Mutational analysis of a minibinder against an AIG2-like domain protein

The starting design is a 63-residue helical minibinder that lays its second and third helices against a gamma-glutamylcyclotransferase AIG2-like domain-containing protein from Oscillatoriophycideae. All structures and effects described here are computed, and none has been measured.

Target sequence: MMIILTKSFDNYCTIISFSYRHCNLTMTNQIDVFVYGTLKPGEYNYQRYCQGRVLAQRPALAVGTLYALSLGYPGMVAGDGMVQGVILSFADPNIFLDLDQLEDYQPHRPAEENEYQRQQISVFDLNHQPLGLVWVYLMDIKTVEFYSGVLIPDGCWKNQD

Starting design: SEEIKEQLKGLSPEEQKEFALKYGKSRADWLMEQAKEKIFKGNPEEMYQKLVEKYYNIALRAA

Backbone model:
């Protein structure tokens, strides 16, 4: 199992007080989530789910294809397009309890029974420089079709009143 | 899923359809409630019935 290390999941090491000279770095428990829809700052769900819990936010790009769904929110599908969004950084992993519930994701439920799937993807800054892996809620293309998804060509969703 | 299969275990075909309908309505109710927190641009009754049918069929396939 274990592979230690390294940068993949910086939540392996806590402050090690076992031996000062052999203790490793304090591992960050920061959780980064790429959001592209209603959870973006200024969008409908940000205040209820993210306000007061976000350590940092950063505009970012992710590889995938974005659709506007008939229920009024977007879905991002794995693909070769470009999606514009924001990386939200959280300190408390309990954020996933709330976000998974909002996105109708359960890890042991078959994918077809979930509205979204949570997984890690590579993301980039606005200059297309890599930022590493972050969490994202992706939608299967069949679910996009079920909701009559319409391609968003520039990959930038915003709530339009 | 294994949870749906477990709940269908031992049910007659009629009882399986009854469970699947209750499951579909429960999932549709929950999803439409989430949609109220977002701008909905379609016919709510048509979407509700589509969701009921989707999850009804998911439950029946697990039988």
């Amino acid at each position: 199992m274990m592979i230690i290390l390294t940068k993949s999941f910086d939540n392996y090491c806590t402050i090690i007080s076992f031996s000062y000279r052999h203790c490793n770095l304090t591992m960050t428990n920061q959780i980064d989530v790429f959001v592209y829809g209603t959870l973006k700052p200024g969008e409908y769900n940000y205040q209820r789910y993210c306000q007061g819990r976000v350590l940092a936010q950063r505009p970012a790009l992710a590889v995938g294809t974005l659709y506007a769904l008939s229920l009024g929110y977007p879905g991002m599908v794995a693909g070769d397009g470009m999606v514009q969004g924001v990386i939200l950084s959280f300190a408390d992993p309990n954020i996933f309890l709330d976000l998974d519930q909002l996105e109708d994701y359960q890890p042991h439920r078959p994918a077809e029974e979930n509205e979204y799937q949570r997984q890690q993807i590579s993301v980039f800054d606005l200059n297309h420089q890599p930022l590493g892996l972050v969490w994202v809620y992706l939608m299967d293309i069949k679910t996009v079709e079920f909701y009559s998804g319409v391609l968003i060509p520039d990959g930038c969703w915003k709530n339009q009143d | 899923s294994e949870e749906i299969k477990e709940q269908l275990k031992g049910l007659s075909p009629e009882e399986q359809k009854e469970f699947a309908l209750k499951y579909g309505k429960s999932r549709a109710d929950w999803l439409m409630e989430q949609a109220k927190e977002k701008i909905f641009k379609g016919n709510p009754e048509e979407m509700y019935q589509k969701l009921v049918e989707k999850y009804y069929n998911i439950a029946l396939r697990a039988a």

On binder helix 2, R27 forms a salt bridge with target D104, E37 forms another with target R48, and L31 and A35 rest against target E115 and L71, respectively. The following loop meets target S70 and L71. On helix 3, M47, K50, L51 and K54 gather around target F146 and Y147, while Y55, I58 and R61 face the acidic target residues E112, E113 and E115. All mutations are in the binder, and each variant is made from and compared with the template, the best design up to that point.

1. L31I with K50R is expected to enhance affinity. Both conservative mutations preserve their contacts: I31 lies against target E115, and R50 leans on target F146 and hydrogen-bonds to its backbone. Elsewhere, binder S1 gains a hydrogen bond to target E113 and binder I39 reaches target G72, while binder E37 loses its packing with target Y44. The benefit may come from these small adjustments. This variant becomes the template.

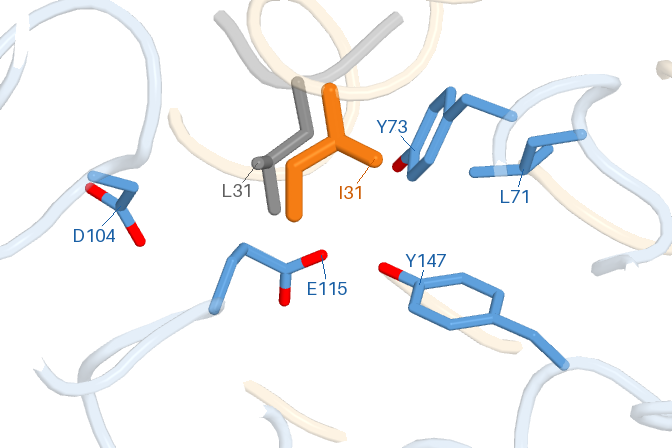
L31I is shown with the old side chain in gray, the new one in orange and target residues, including Y73, D104 and E115, in blue. Throughout, dashed lines are the polar contacts of just the one model drawn; a bond that most other predictions lack is treated as absent in the text.

2. Y23I with K54E is predicted to diminish binding greatly. In the template, binder Y23 only grazes target E113, and K54 lies against target F146. The variant cannot be placed reliably, so its contacts are unknown, but a glutamate at position 54 may be repelled by target E112 and E115.

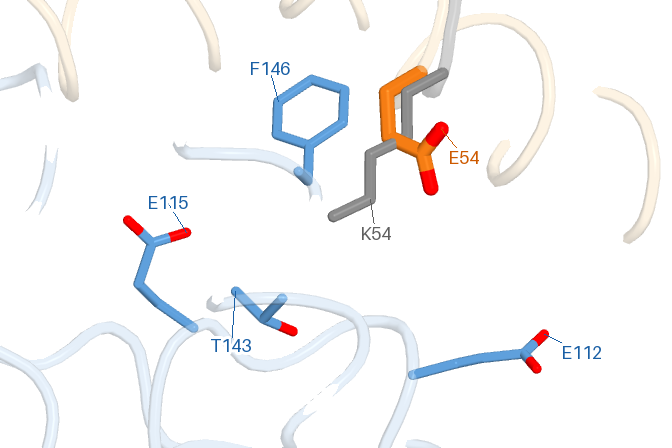
K54E is shown with target E112, E115, T143 and F146.

3. Combining Y23I with I31E is expected to reduce affinity sharply. No dependable complex emerges. Binder I31 sits against target E115, so a glutamate there could bring like charges together, although Y23I, shared with the previous variant, may also contribute.

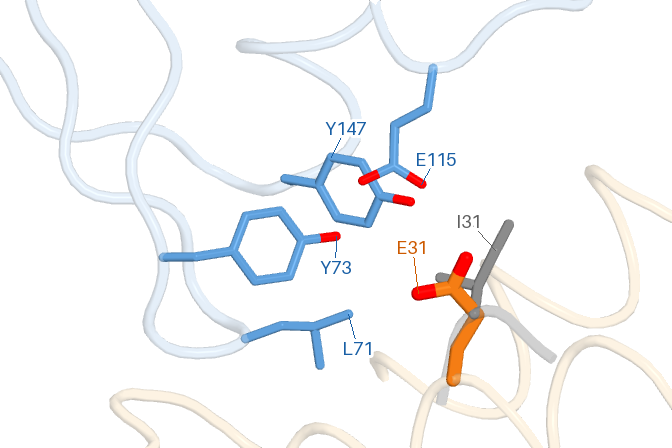
I31E is shown among target L71, Y73, E115 and Y147.

4. E3Y and M47N together are predicted to diminish binding substantially. Binder position 3 gives up only a glancing contact with target Q106. Binder M47 rests on target Y147, whereas N47 lies against target L71. Taking a nonpolar side chain away from the aromatic ring is a plausible cause, and a new salt bridge from binder K54 to target E115 does not compensate.

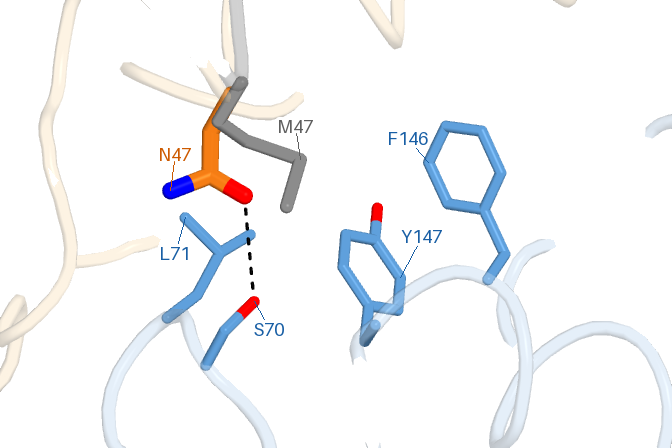
M47N is shown beside target S70, L71, F146 and Y147.

5. For Y23P with F40Y, a large reduction in affinity is expected. Binder F40 lies against target S70 and L71 in the template, but the variant's placement is uncertain. Proline lacks a backbone amide hydrogen and may distort helix 2, even at a position with little target contact.

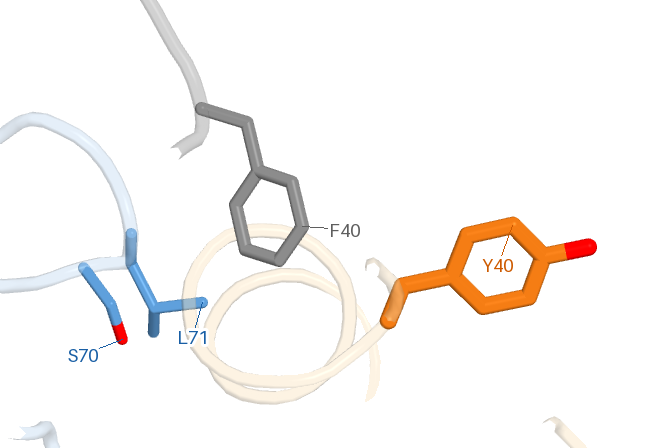
F40Y is shown near target S70 and L71, with the variant laid onto the template's pose.

6. I39A with G42N is predicted to diminish binding. In the binder loop, I39 packs against target G72, while the shorter A39 only brushes target L71 and G72. N42, like the glycine it replaces, makes only marginal contact. Lost packing or the loss of a flexible glycine could be responsible.

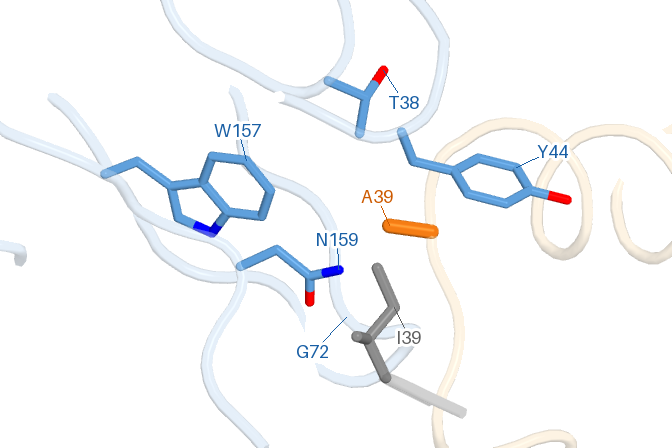
I39A is shown near target T38, Y44 and G72, with the old binder laid onto the new pose.

7. S1I and Q34F are expected to reduce affinity markedly. Binder S1 rests on target P110 and hydrogen-bonds to target E113 through both backbone and side chain, and isoleucine cannot supply the side-chain bond. Binder Q34 lightly touches target Y73 and L102, where a phenyl ring might crowd the interface. Without a reliable pose, both explanations remain tentative.

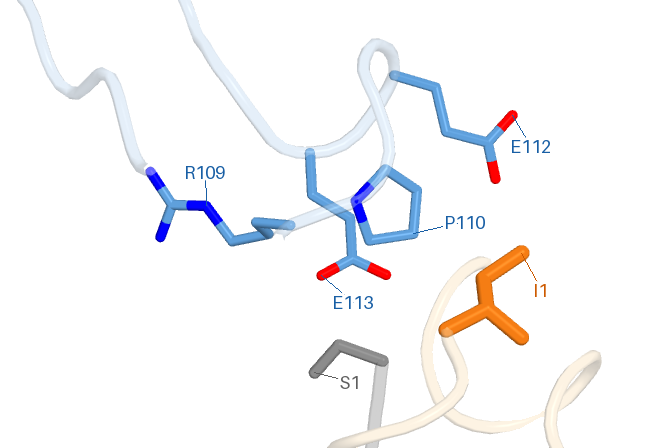
S1I is shown with target R109, P110, E112 and E113.

8. R50V with L51W is predicted to diminish binding severely. The new contacts cannot be assigned, but valine has no side-chain donor to replace the bond from binder R50 to the backbone of target F146. Tryptophan may also be too large for the space that binder L51 fills against target F146 and Y147.

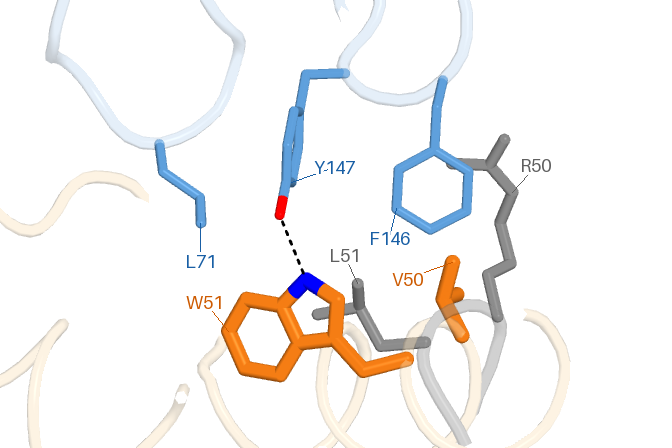
L51W and R50V are shown against target L71, F146 and Y147.

9. With S1E and I58K, affinity is expected to be much reduced. Binder S1 and I58 both contact target E113 in the template, and the variant has no well-defined position on the target. Repulsion between the new glutamate and target E113 could outweigh any attraction offered by the lysine.

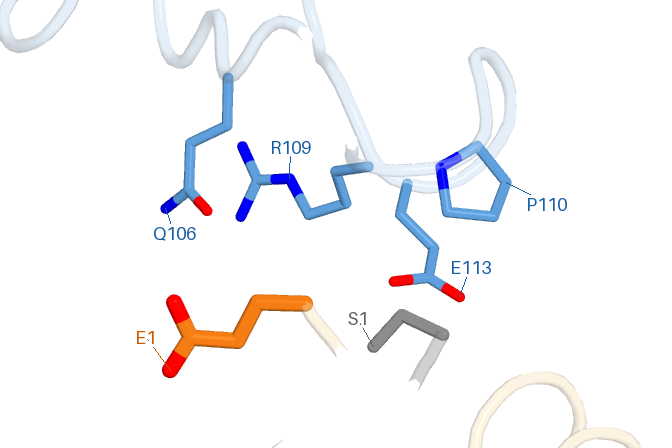
S1E is shown near target Q106, R109, P110 and E113, with the variant laid onto the template's pose.

10. M47N with K54Q is predicted to diminish binding greatly. Binder M47 and K54 cover target Y147 and F146, respectively. No trustworthy complex is obtained, but the shorter amide side chains may cover these rings less well, in keeping with variant 4.

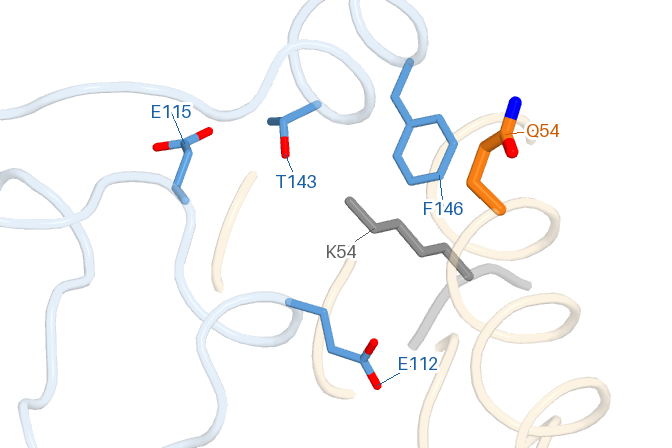
K54Q is shown with target E112, E115, T143 and F146.

11. Pairing K41E with R50T is expected to reduce affinity steeply. The variant's pose is unresolved. Binder K41 bonds to target S70 backbone to backbone, which glutamate could in principle preserve, though it reverses the charge. Threonine, like valine in variant 8, is probably too short to reproduce the contacts of binder R50 with target F146.

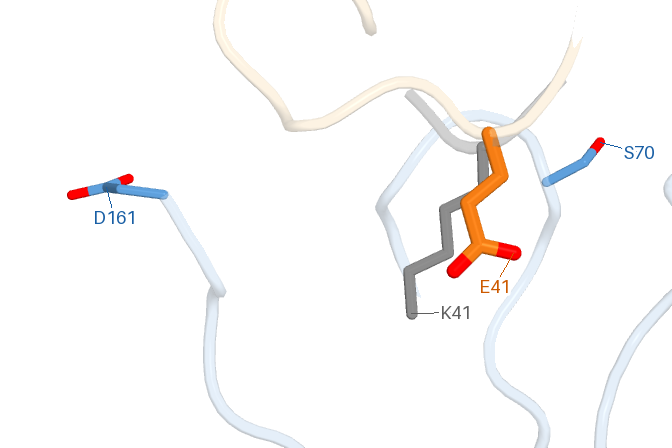
K41E is shown near target S70 and D161.

12. R27H with L51E is predicted to diminish binding strongly, and no reliable pose is found. Histidine is shorter than arginine and mostly neutral, so it is unlikely to keep both the salt bridge to target D104 and the bond to the backbone of target E113. L51E puts a charge where leucine meets the rings of target F146 and Y147.

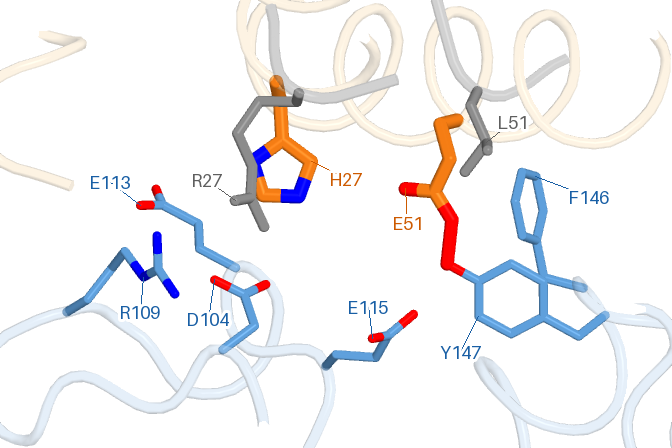
R27H and L51E are shown with target D104, R109, E113, F146 and Y147.

13. I39G with F40Y is predicted to boost binding. Binder Y40 keeps the packing of F40 against target S70 and L71, while G39 gives up the contact with target G72, so the contacts do not explain the gain. The result suggests that lost bulk at position 39 does not by itself account for variant 6, nor F40Y for variant 5. Both mutations enter the template.

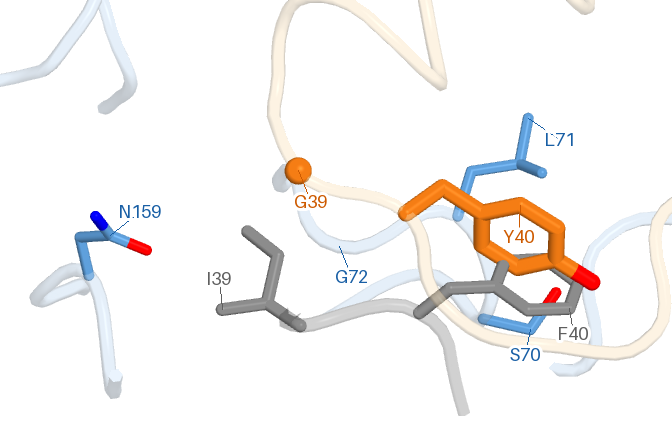
F40Y and I39G are shown with target S70, L71, G72 and N159.

14. A35M and Y55M together are expected to enhance affinity greatly. Binder M35 retains the contact with target L71 through a longer nonpolar side chain. M55 loses the tyrosine's hydrogen bond to target E115 and only skims target E113. Binder Q34 now packs against target L102, and binder E37 gains packing with target R48 and a backbone hydrogen bond to target N45, although binder Y40 and M47 lose contact with target S70 and L71, respectively. Helix 2 may be better seated, but neither mutation can be credited alone. Both are carried into the template.

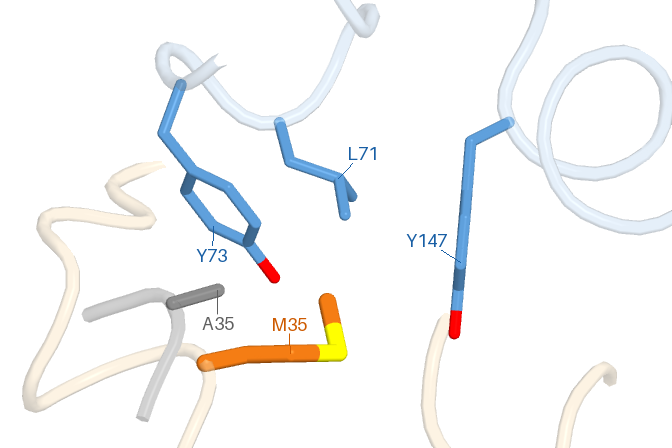
A35M is shown beside target L71, Y73 and Y147.

15. M35K with L51Q is predicted to diminish binding. Binder K35 still meets target L71 and adds hydrogen bonds to target Y73 and Y147 and a salt bridge to target E115. Q51 trades packing against target F146 and Y147 for a hydrogen bond to the latter. Meanwhile, binder I31 leaves target E115, and binder K38 and G39 lose backbone hydrogen bonds to target Y44. The new polar contacts apparently do not repay these losses and the cost of shedding water.

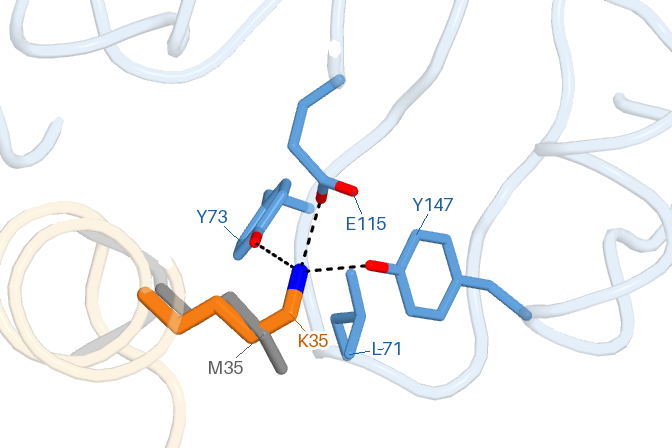
M35K is shown among target L71, Y73, E115 and Y147.

16. For R27A with E37D, a large drop in affinity is predicted, and the binder cannot be positioned with confidence. Alanine cannot form the salt bridge to target D104. In the template, binder E37 pairs with target R48, hydrogen-bonds to target Y49 and rests on target L102, a network that the shorter aspartate may fail to span.

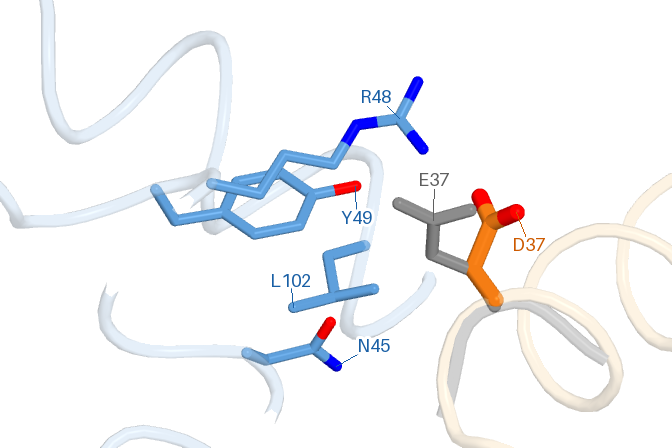
E37D is shown near target N45, R48, Y49 and L102, with the variant laid onto the template's pose.

17. Y23V with M35K is expected to reduce affinity sharply. No credible pose emerges. Lysine brings a charge to the contact between binder M35 and target L71, and valine is a poor helix former. Every variant that replaces binder Y23 fares much worse despite its slight contact with target E113, hinting at a structural role, although it is never mutated alone.

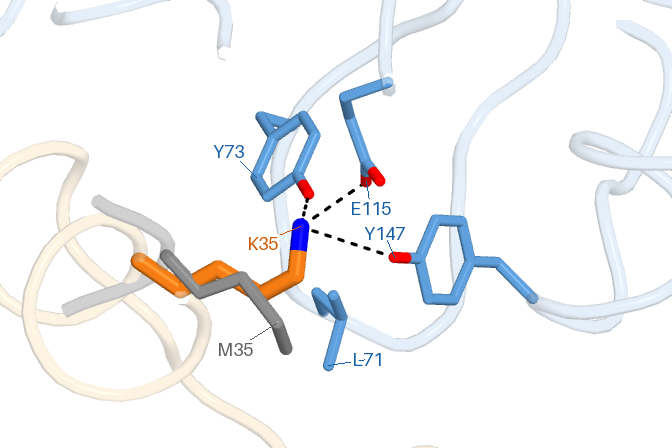
M35K is shown with target L71, Y73, E115 and Y147.

The best design is variant 14, which carries L31I, A35M, I39G, F40Y, K50R and Y55M. Its interface is modelled with confidence, and it is predicted to bind far better than the starting design.

Final design: SEEIKEQLKGLSPEEQKEFALKYGKSRADWIMEQMKEKGYKGNPEEMYQRLVEKMYNIALRAA

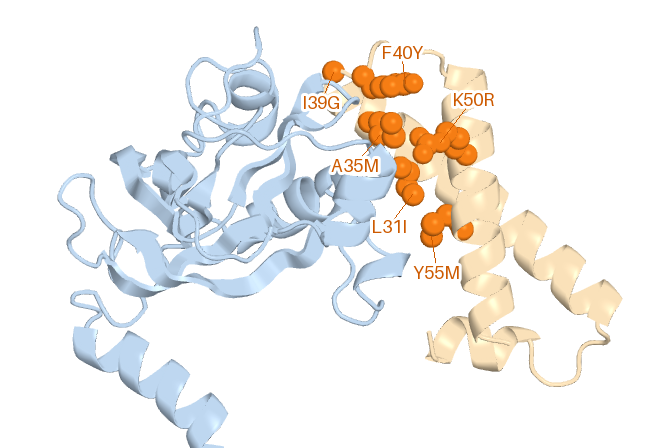
The whole final complex is shown with the target in pale blue, the binder in pale orange and the side chains that differ from the start as orange spheres.

The predictions favor nonpolar side chains over target L71, F146 and Y147, supplied by methionine at binder positions 35 and 47, an aromatic ring at 40 and leucine at 51. Long basic residues at binder positions 50 and 54 complete the cover of target F146. Around this patch, they favor complementary charges with enough reach: binder R27 for target D104, binder E37 for target R48, binder K38 for target E103 and binder R61 for target E112. The favored design also keeps binder S1 bonded to target E113, binder I31 against target E115 and the backbone of binder G39 bonded to target Y44.

Because the mutations come in pairs, preferences at single positions are inferences. With that limit, the predictions disfavor new acidic residues facing target E112, E113 and E115, shorter side chains at binder positions 27, 37 and 50, and replacement of binder Y23. They also disfavor a very bulky residue at binder position 51 and polar residues at 35, 47 and 51, even where these add hydrogen bonds.